# Substitutions in a minibinder against a DUF934 domain-containing protein

Target sequence: MKPSFNASGASAWSHSKHKSMAKLLSADGIVAEDRTWVDADAPSPVAGPAIYPLAYWLAHRDVLPADSGVWLDVDAEPAEFAEVIPTLALIAIRFDAFTDGRGLSLAVLLRSRFGFRGELRAAGSVHEDLVHYMHRCGFDSYLMRDDSDLAIARRALEVERTTYQGSVITPEPAYRRVARS

Starting binder sequence: MTPSEKRQVGAIEFLNIMSELIKKYGFIGLPPEEQRKILEKRLKKIKDPHAREMVEAYIYNLR

Computed backbone of the complex, before any changes:
Amino acid sequence: MKPSFNASGASAWSHSKHKSMAKLLSADGIVAEDRTWVDADAPSPVAGPAIYPLAYWLAHRDVLPADSGVWLDVDAEPAEFAEVIPTLALIAIRFDAFTDGRGLSLAVLLRSRFGFRGELRAAGSVHEDLVHYMHRCGFDSYLMRDDSDLAIARRALEVERTTYQGSVITPEPAYRRVARS
Amino acid sequence: MTPSEKRQVGAIEFLNIMSELIKKYGFIGLPPEEQRKILEKRLKKIKDPHAREMVEAYIYNLR
């Protein structure tokens, strides 16, 4: 069930029948997915909160809701759309394979070089064993597959939150604190 | 190498460093100040610019 094998075309992740009920892991725990994922194959506006492929969003941003999210493949180059990055409410990075570290380094670039302060989400081939690395690279939320071991992923995030919370007065998601440097 | 492939090389080095630190110290369970101290020392040995940037981000996010 690995989508990375199909990265060159209509990938397995763009096929809507792949899974019916992904779970969203964040600082608020495990909840239902809060946004519609719009596939790259035939993108169109959808009702309600959504995450659009970057190219589609760039072409249609004048008519899409201001709080729309965008999603990137791991080989995206932030310099090509740098001027809009600070204004985005959410960026999701779609991982092609569990061992693909380009998504981790892309997250670091978005936070450290391009000023992204919104919600950063991991999607696609997200392995629960890597959640703690993703968190430290700047991710705030994780779209977990139905067959993921959510107890492992939750424990990894709760360990980070507990350590972090023991040092702060107000526990909240990193993106909502909007801390500089 | 493309820019994304260079990021991949650095990310692999980063993950190998983290695995080493977990084996040696149980790194993930240490208090943030101990993690910061270990990472700041380790950072001096990292030559790959992307791996360095990823360790620096980790340190920043310990606050």
């Amino acid at each position: 069930m690995k989508p990375s094998f199909n990265a060159s075309g209509a990938s397995a992740w763009s096929h809507s029948k792949h899974k019916s009920m992904a779970k969203l892991l964040s600082a608020d725990g495990i909840v239902a997915e809060d946004r519609t994922w719009v596939d790259a194959d035939a993108p169109s506006p959808v009702a309600g909160p959504a995450i659009y492929p970057l190219a589609y969003w760039l072409a249609h941003r004048d008519v899409l809701p201001a709080d729309s999210g965008v999603w990137l493949d791991v080989d995206a180059e932030p310099a090509e759309f740098a001027e809009v990055i600070p204004t985005l409410a959410l960026i999701a990075i779609r991982f092609d394979a569990f061992t693909d570290g380009r998504g981790l380094s892309l997250a670091v670039l978005l936070r450290s070089r391009f000023g992204f302060r919104g919600e950063l989400r991991a999607a696609g081939s997200v392995h629960e064993d890597l959640v703690h690395y993703m968190h430290r690279c700047g991710f705030d939320s994780y779209l977990m597959r139905d067959d993921s071991d959510l107890a492992i992923a939750r424990r990894a995030l709760e360990v980070e939150r507990t350590t972090y919370q023991g040092s702060v007065i107000t526990p909240e998601p990193a993106y909502r604190r909007v801390a500089r440097s | 190498m493309t820019p994304s492939e260079k990021r991949q090389v650095g990310a692999i080095e980063f993950l190998n460093i983290m695995s080493e630190l977990i084996k040696k110290y149980g790194f993930i369970g240490l208090p943030p100040e101990e993690q910061r101290k270990i990472l700041e020392k380790r950072l001096k040995k990292i030559k790959d610019p992307h791996a360095r940037e990823m360790v620096e981000a980790y340190i920043y996010n310990l606050r």

The target is a DUF934 domain-containing protein from a Gammaproteobacteria bacterium, and the binder is a helical minibinder of 63 residues. The site centers on target L104, S105 and V108, flanked by the charged E77 and R113 and by a patch formed by H132, Y133 and R136. Binder helices 1 and 3 supply most of the interface, with smaller contributions from helix 2 and the loop before it.

All structures and binding outcomes described here are computational estimates, and none has been measured.

## Q8F

Q8F is predicted to diminish binding sharply relative to the starting design. In helix 1, binder Q8 rests against target R102, whereas the phenylalanine mutant cannot be placed reliably on the target. A rigid aromatic ring may fit poorly where a flexible polar side chain lay, and Q8 is retained.

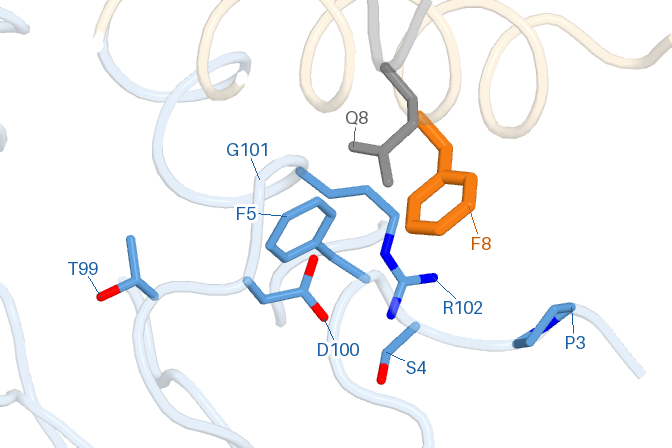
Q8F is shown with the old side chain in gray, the new one in orange and target residues, including T99, D100, G101 and R102, in blue. The close-ups each come from a single predicted structure, whose polar contacts are dashed; only those that persist from model to model count as bonds in the text.

## I28Y

The calculation disfavors I28Y. Binder I28 lies in the loop after helix 1 and leans on target H132. With tyrosine there, no dependable bound arrangement emerges, possibly because the larger ring lacks room. The starting design remains the best so far.

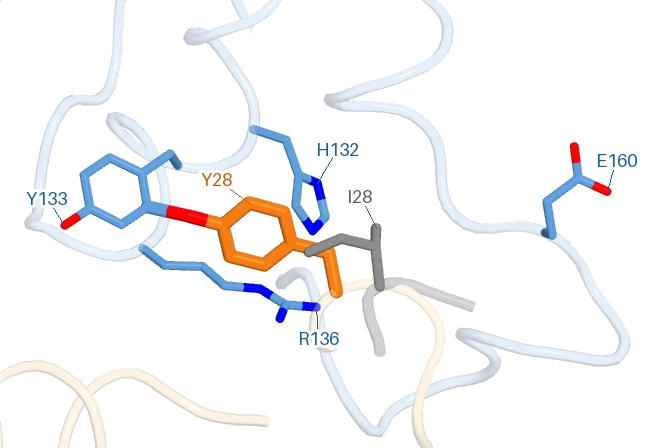
I28Y is shown with target H132, Y133, R136 and E160.

## I12S

I12S is predicted to be helpful, and this mutant becomes the best design so far. Neither isoleucine nor serine at this helix 1 position makes a lasting contact with the target. The side chain becomes smaller and more polar, but the contacts do not explain the gain.

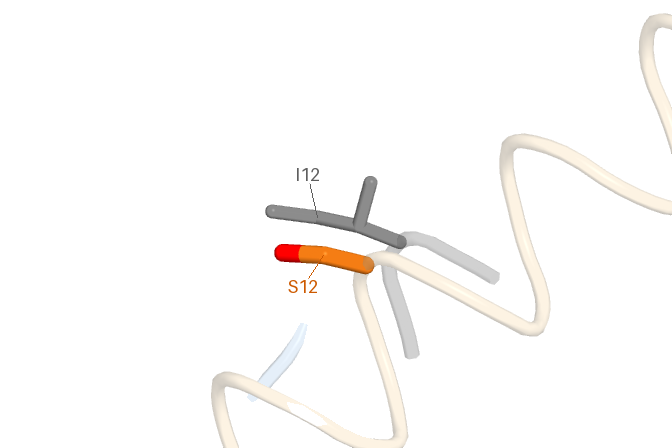
I12S is shown alone, with no target residue near enough to draw.

## A57L

Adding A57L to the I12S design is expected to give a weaker binder. In helix 3, A57 sits against target V108, and leucine keeps that contact while reaching C137. Elsewhere, binder L15 and I22 gain contacts with target L104 and Y133, respectively, and binder H50 forms a hydrogen bond to target S105. Binder R7, however, loses its hydrogen bond to the backbone of target R102. The added bulk may nudge the helices out of their preferred fit, so alanine stays.

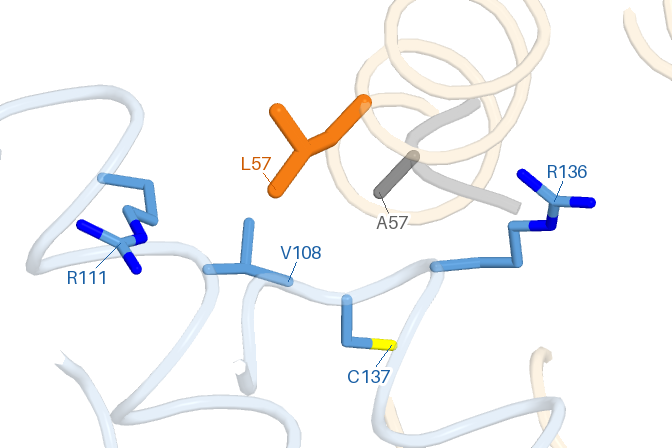
A57L is shown with target V108, R111, R136 and C137.

## I28T

I28T is predicted to be harmless but brings no clear benefit, and it is not carried forward. In the best design so far, binder I28 touches target H132 and Y133, while threonine touches only H132. Both side chains are compact and branched at the β-carbon, which may explain why threonine is tolerated where tyrosine is not.

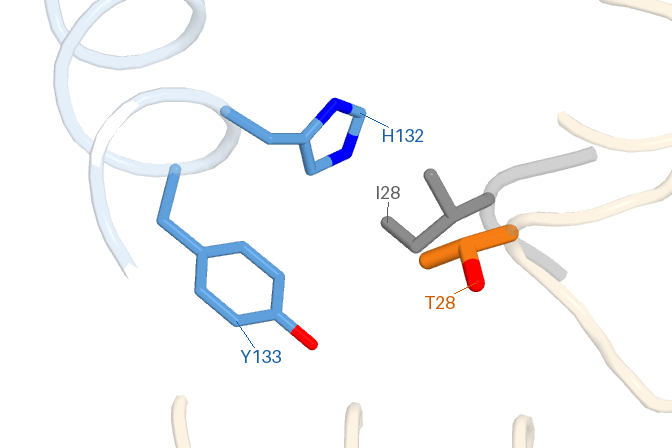
I28T is shown beside target H132 and Y133.

## Q35N

The calculation strongly disfavors Q35N. Binder Q35, in helix 2, only grazes target H132, yet shortening it by one methylene leaves the complex without a reliable model. The reach of the amide may matter, although so faint a contact does not account for so large an effect. Glutamine is kept.

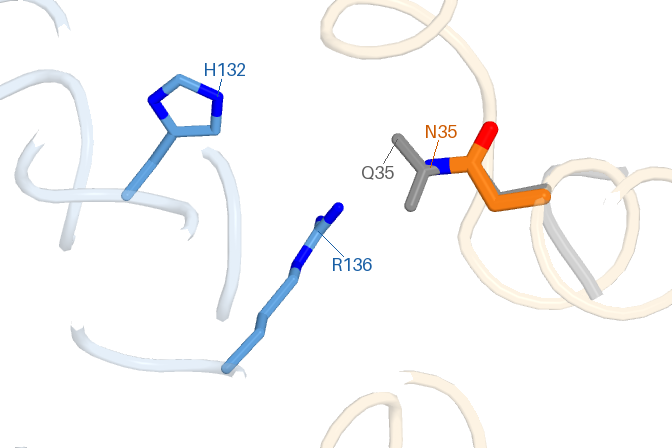
Q35N is shown with target H132 and R136.

## P3K

P3K is predicted to be very harmful and is not adopted. Binder P3 lies against target E77 at the start of helix 1. Lysine could in principle pair with that carboxylate, but the mutant has no well-defined position on the target. Proline often suits the first turn of a helix, and its rigidity may be worth more here than a complementary charge.

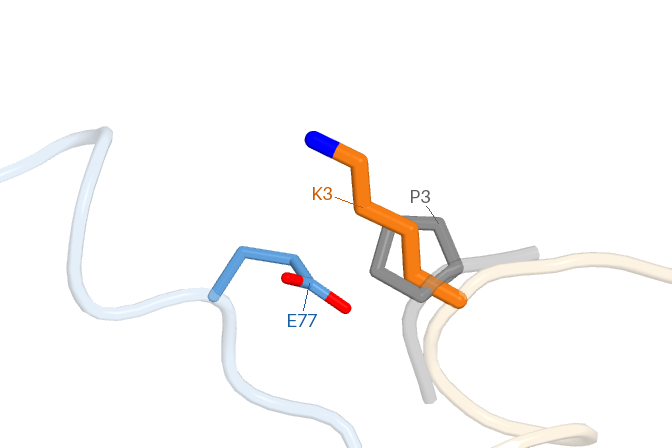
P3K in the binder is shown beside target E77.

## E53D

E53D is predicted to boost binding, making I12S/E53D the best design so far. In helix 3, binder E53 contacts target V108, hydrogen-bonds to S112, and both lies against R113 and forms a salt bridge with it. Aspartate keeps only the salt bridge. The charge pair thus appears to be the useful interaction, and a shorter side chain may form it with less loss of flexibility.

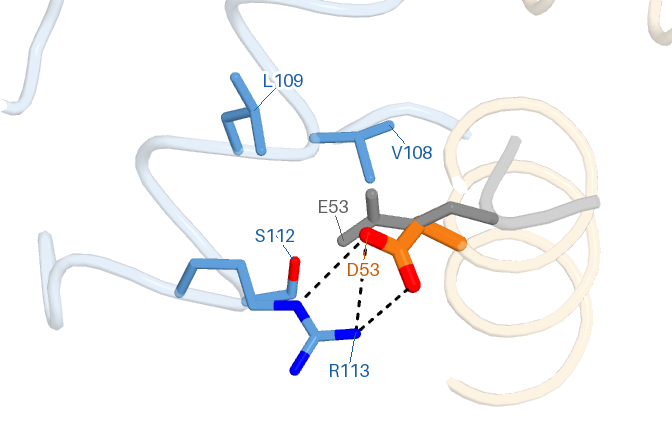
E53D is shown with target V108, L109, S112 and R113.

## Y58L

The Y58L mutant is expected to be a far weaker binder than I12S/E53D. From helix 3, binder Y58 nestles among target H132, Y133 and R136 and hydrogen-bonds to H132. Leucine offers neither a flat ring nor a hydroxyl, which may be why no convincing complex is found. Tyrosine is retained.

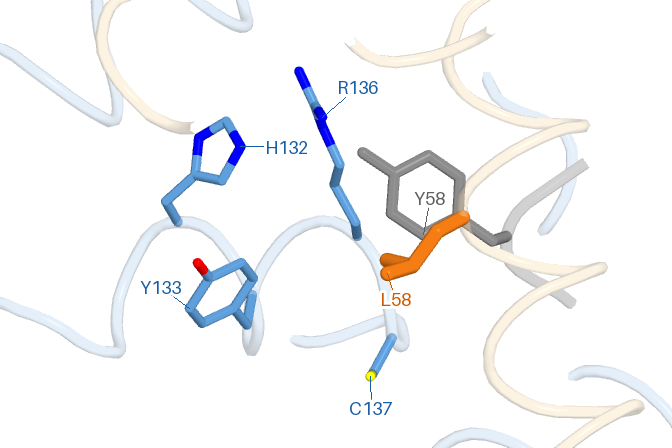
Y58L is shown with target H132, Y133, R136 and C137.

## R7L

R7L is predicted to diminish binding greatly and is dropped. Binder R7, in helix 1, hydrogen-bonds to the backbone of target V74, A76 and R102, forms a salt bridge with E77, and runs along S105, L106 and L109. Leucine cannot supply those polar interactions. The mutant docks differently, with L7 against target T99 and L130, suggesting that the arginine helps set the binder's orientation.

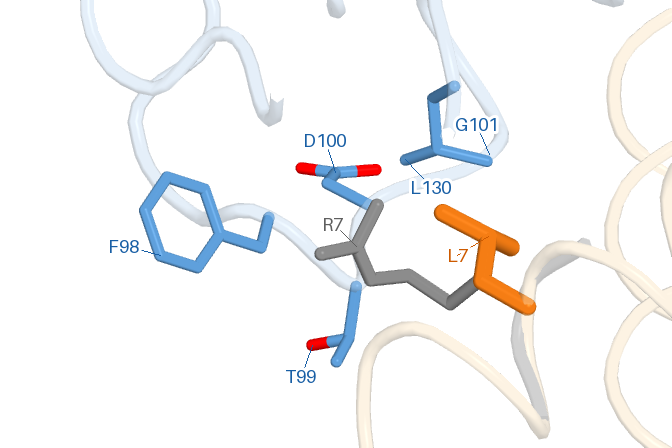
R7L is shown with the old binder overlaid on the new pose, near target F98, T99, D100, G101 and L130.

## M54L

M54L is strongly disfavored by the calculation, so methionine stays. At this helix 3 position, both side chains contact target L104, S105 and V108, and the contacts alone do not explain the loss. One possibility is that unbranched, flexible methionine follows this surface more closely than leucine can.

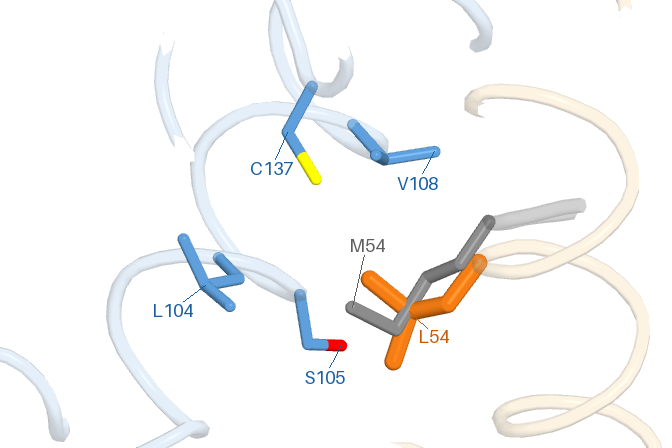
M54L is shown with target L104, S105, V108 and C137.

## G29W

G29W is predicted to be roughly neutral and is not carried forward. Neither glycine nor tryptophan at this binder loop position holds a steady contact with the target. The large ring seems to be accommodated without adding to the interface.

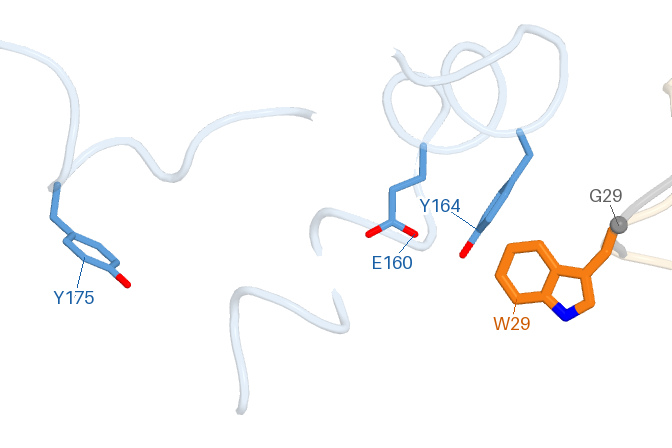
G29W is shown with target E160, Y164 and Y175.

## M54F

A much weaker binder is expected from M54F. Whereas binder M54 settles onto target L104, S105 and V108, the phenylalanine mutant yields no trustworthy binding mode. Together with M54L, this suggests that the center of the site needs methionine's shape or flexibility as well as its hydrophobicity. I12S/E53D remains the best design so far.

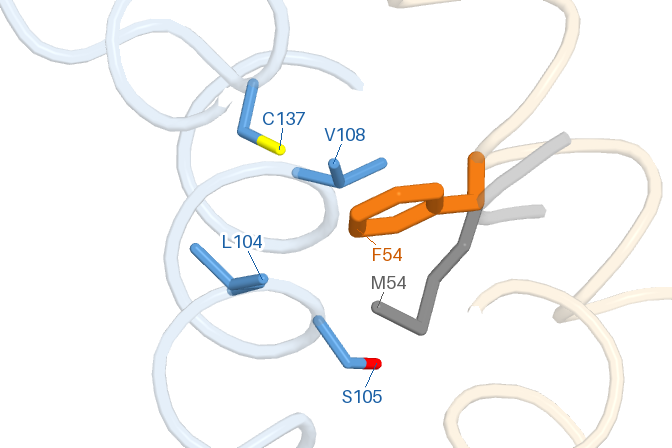
M54F is shown with target L104, S105, V108 and C137.

## L62A

The calculation favors L62A, and I12S/E53D/L62A becomes the best design so far. Near the end of helix 3, binder L62 rests on target R136, whereas alanine only brushes target A174 and Y175. The binder shifts, and the backbone of its Y58 gains a hydrogen bond to target R136, while its N61 loses both a backbone hydrogen bond and packing with that residue. Removing bulk may let the helix settle more favorably around the arginine.

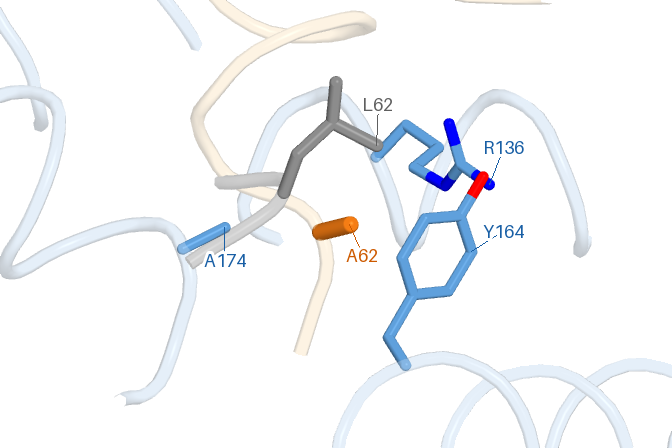
L62A is shown with target R136, Y164 and A174.

## Y60F

Y60F is predicted to be helpful and joins the best design so far. Neither ring at this helix 3 position touches the target consistently, but binder N61 regains its packing against target R136. Any benefit of removing the hydroxyl is probably indirect, perhaps through a small adjustment of the helix end.

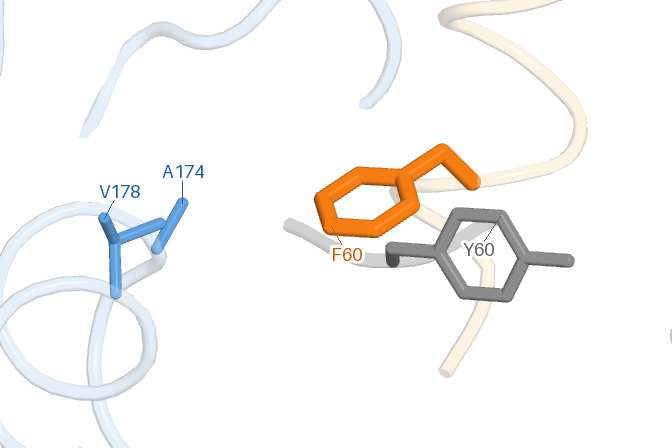
Y60F is shown with target A174 and V178.

## I28E

I28E is predicted to be very harmful and is not kept. Like isoleucine, glutamate in this binder loop lies against target H132, and it adds hydrogen bonds to H132 and Y133. Binder Y58, however, loses both its hydrogen bond and its packing with target H132. The carboxylate may compete with Y58 for the histidine, and it may also be costly to strip of water.

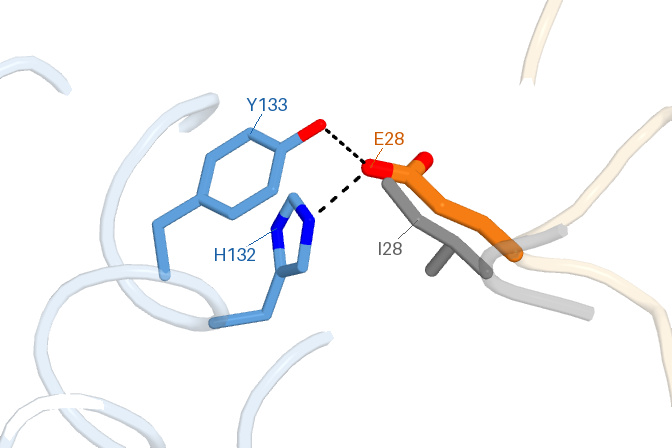
I28E is shown beside target H132 and Y133.

## I12S/E53D/Y60F/L62A

The best design overall carries I12S/E53D/Y60F/L62A. It is expected to be a far stronger binder than the starting design, and its interface is modelled with confidence.

Final binder sequence: MTPSEKRQVGASEFLNIMSELIKKYGFIGLPPEEQRKILEKRLKKIKDPHARDMVEAYIFNAR

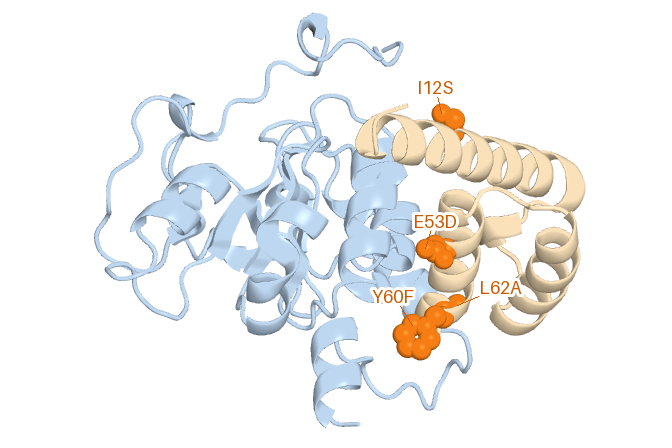
The final complex is shown with the target in pale blue, the binder in pale orange and the side chains of I12S/E53D/Y60F/L62A as orange spheres.

## What the predictions favor against this target

The predictions favor an interface carried by binder R7, M54 and Y58. Arginine at position 7 engages target E77 and nearby backbone carbonyls, methionine at 54 covers target L104, S105 and V108, and tyrosine at 58 meets target H132, Y133 and R136. They also favor keeping binder P3, Q8 and Q35, the last of which hydrogen-bonds to target R136 in the final model.

Around these positions, the calculation prefers compact binder side chains: aspartate at 53 to pair with target R113, alanine at 57 and 62, and uncharged isoleucine or threonine at 28. Serine at 12 and phenylalanine at 60 are favored without steady target contacts.

The predictions argue against leucine at binder positions 7, 54, 57 and 58, phenylalanine at 8 and 54, and tyrosine or glutamate at 28. Added contacts are not favored for their own sake, particularly when they come at the expense of the hydrogen bonds made by binder R7 or Y58.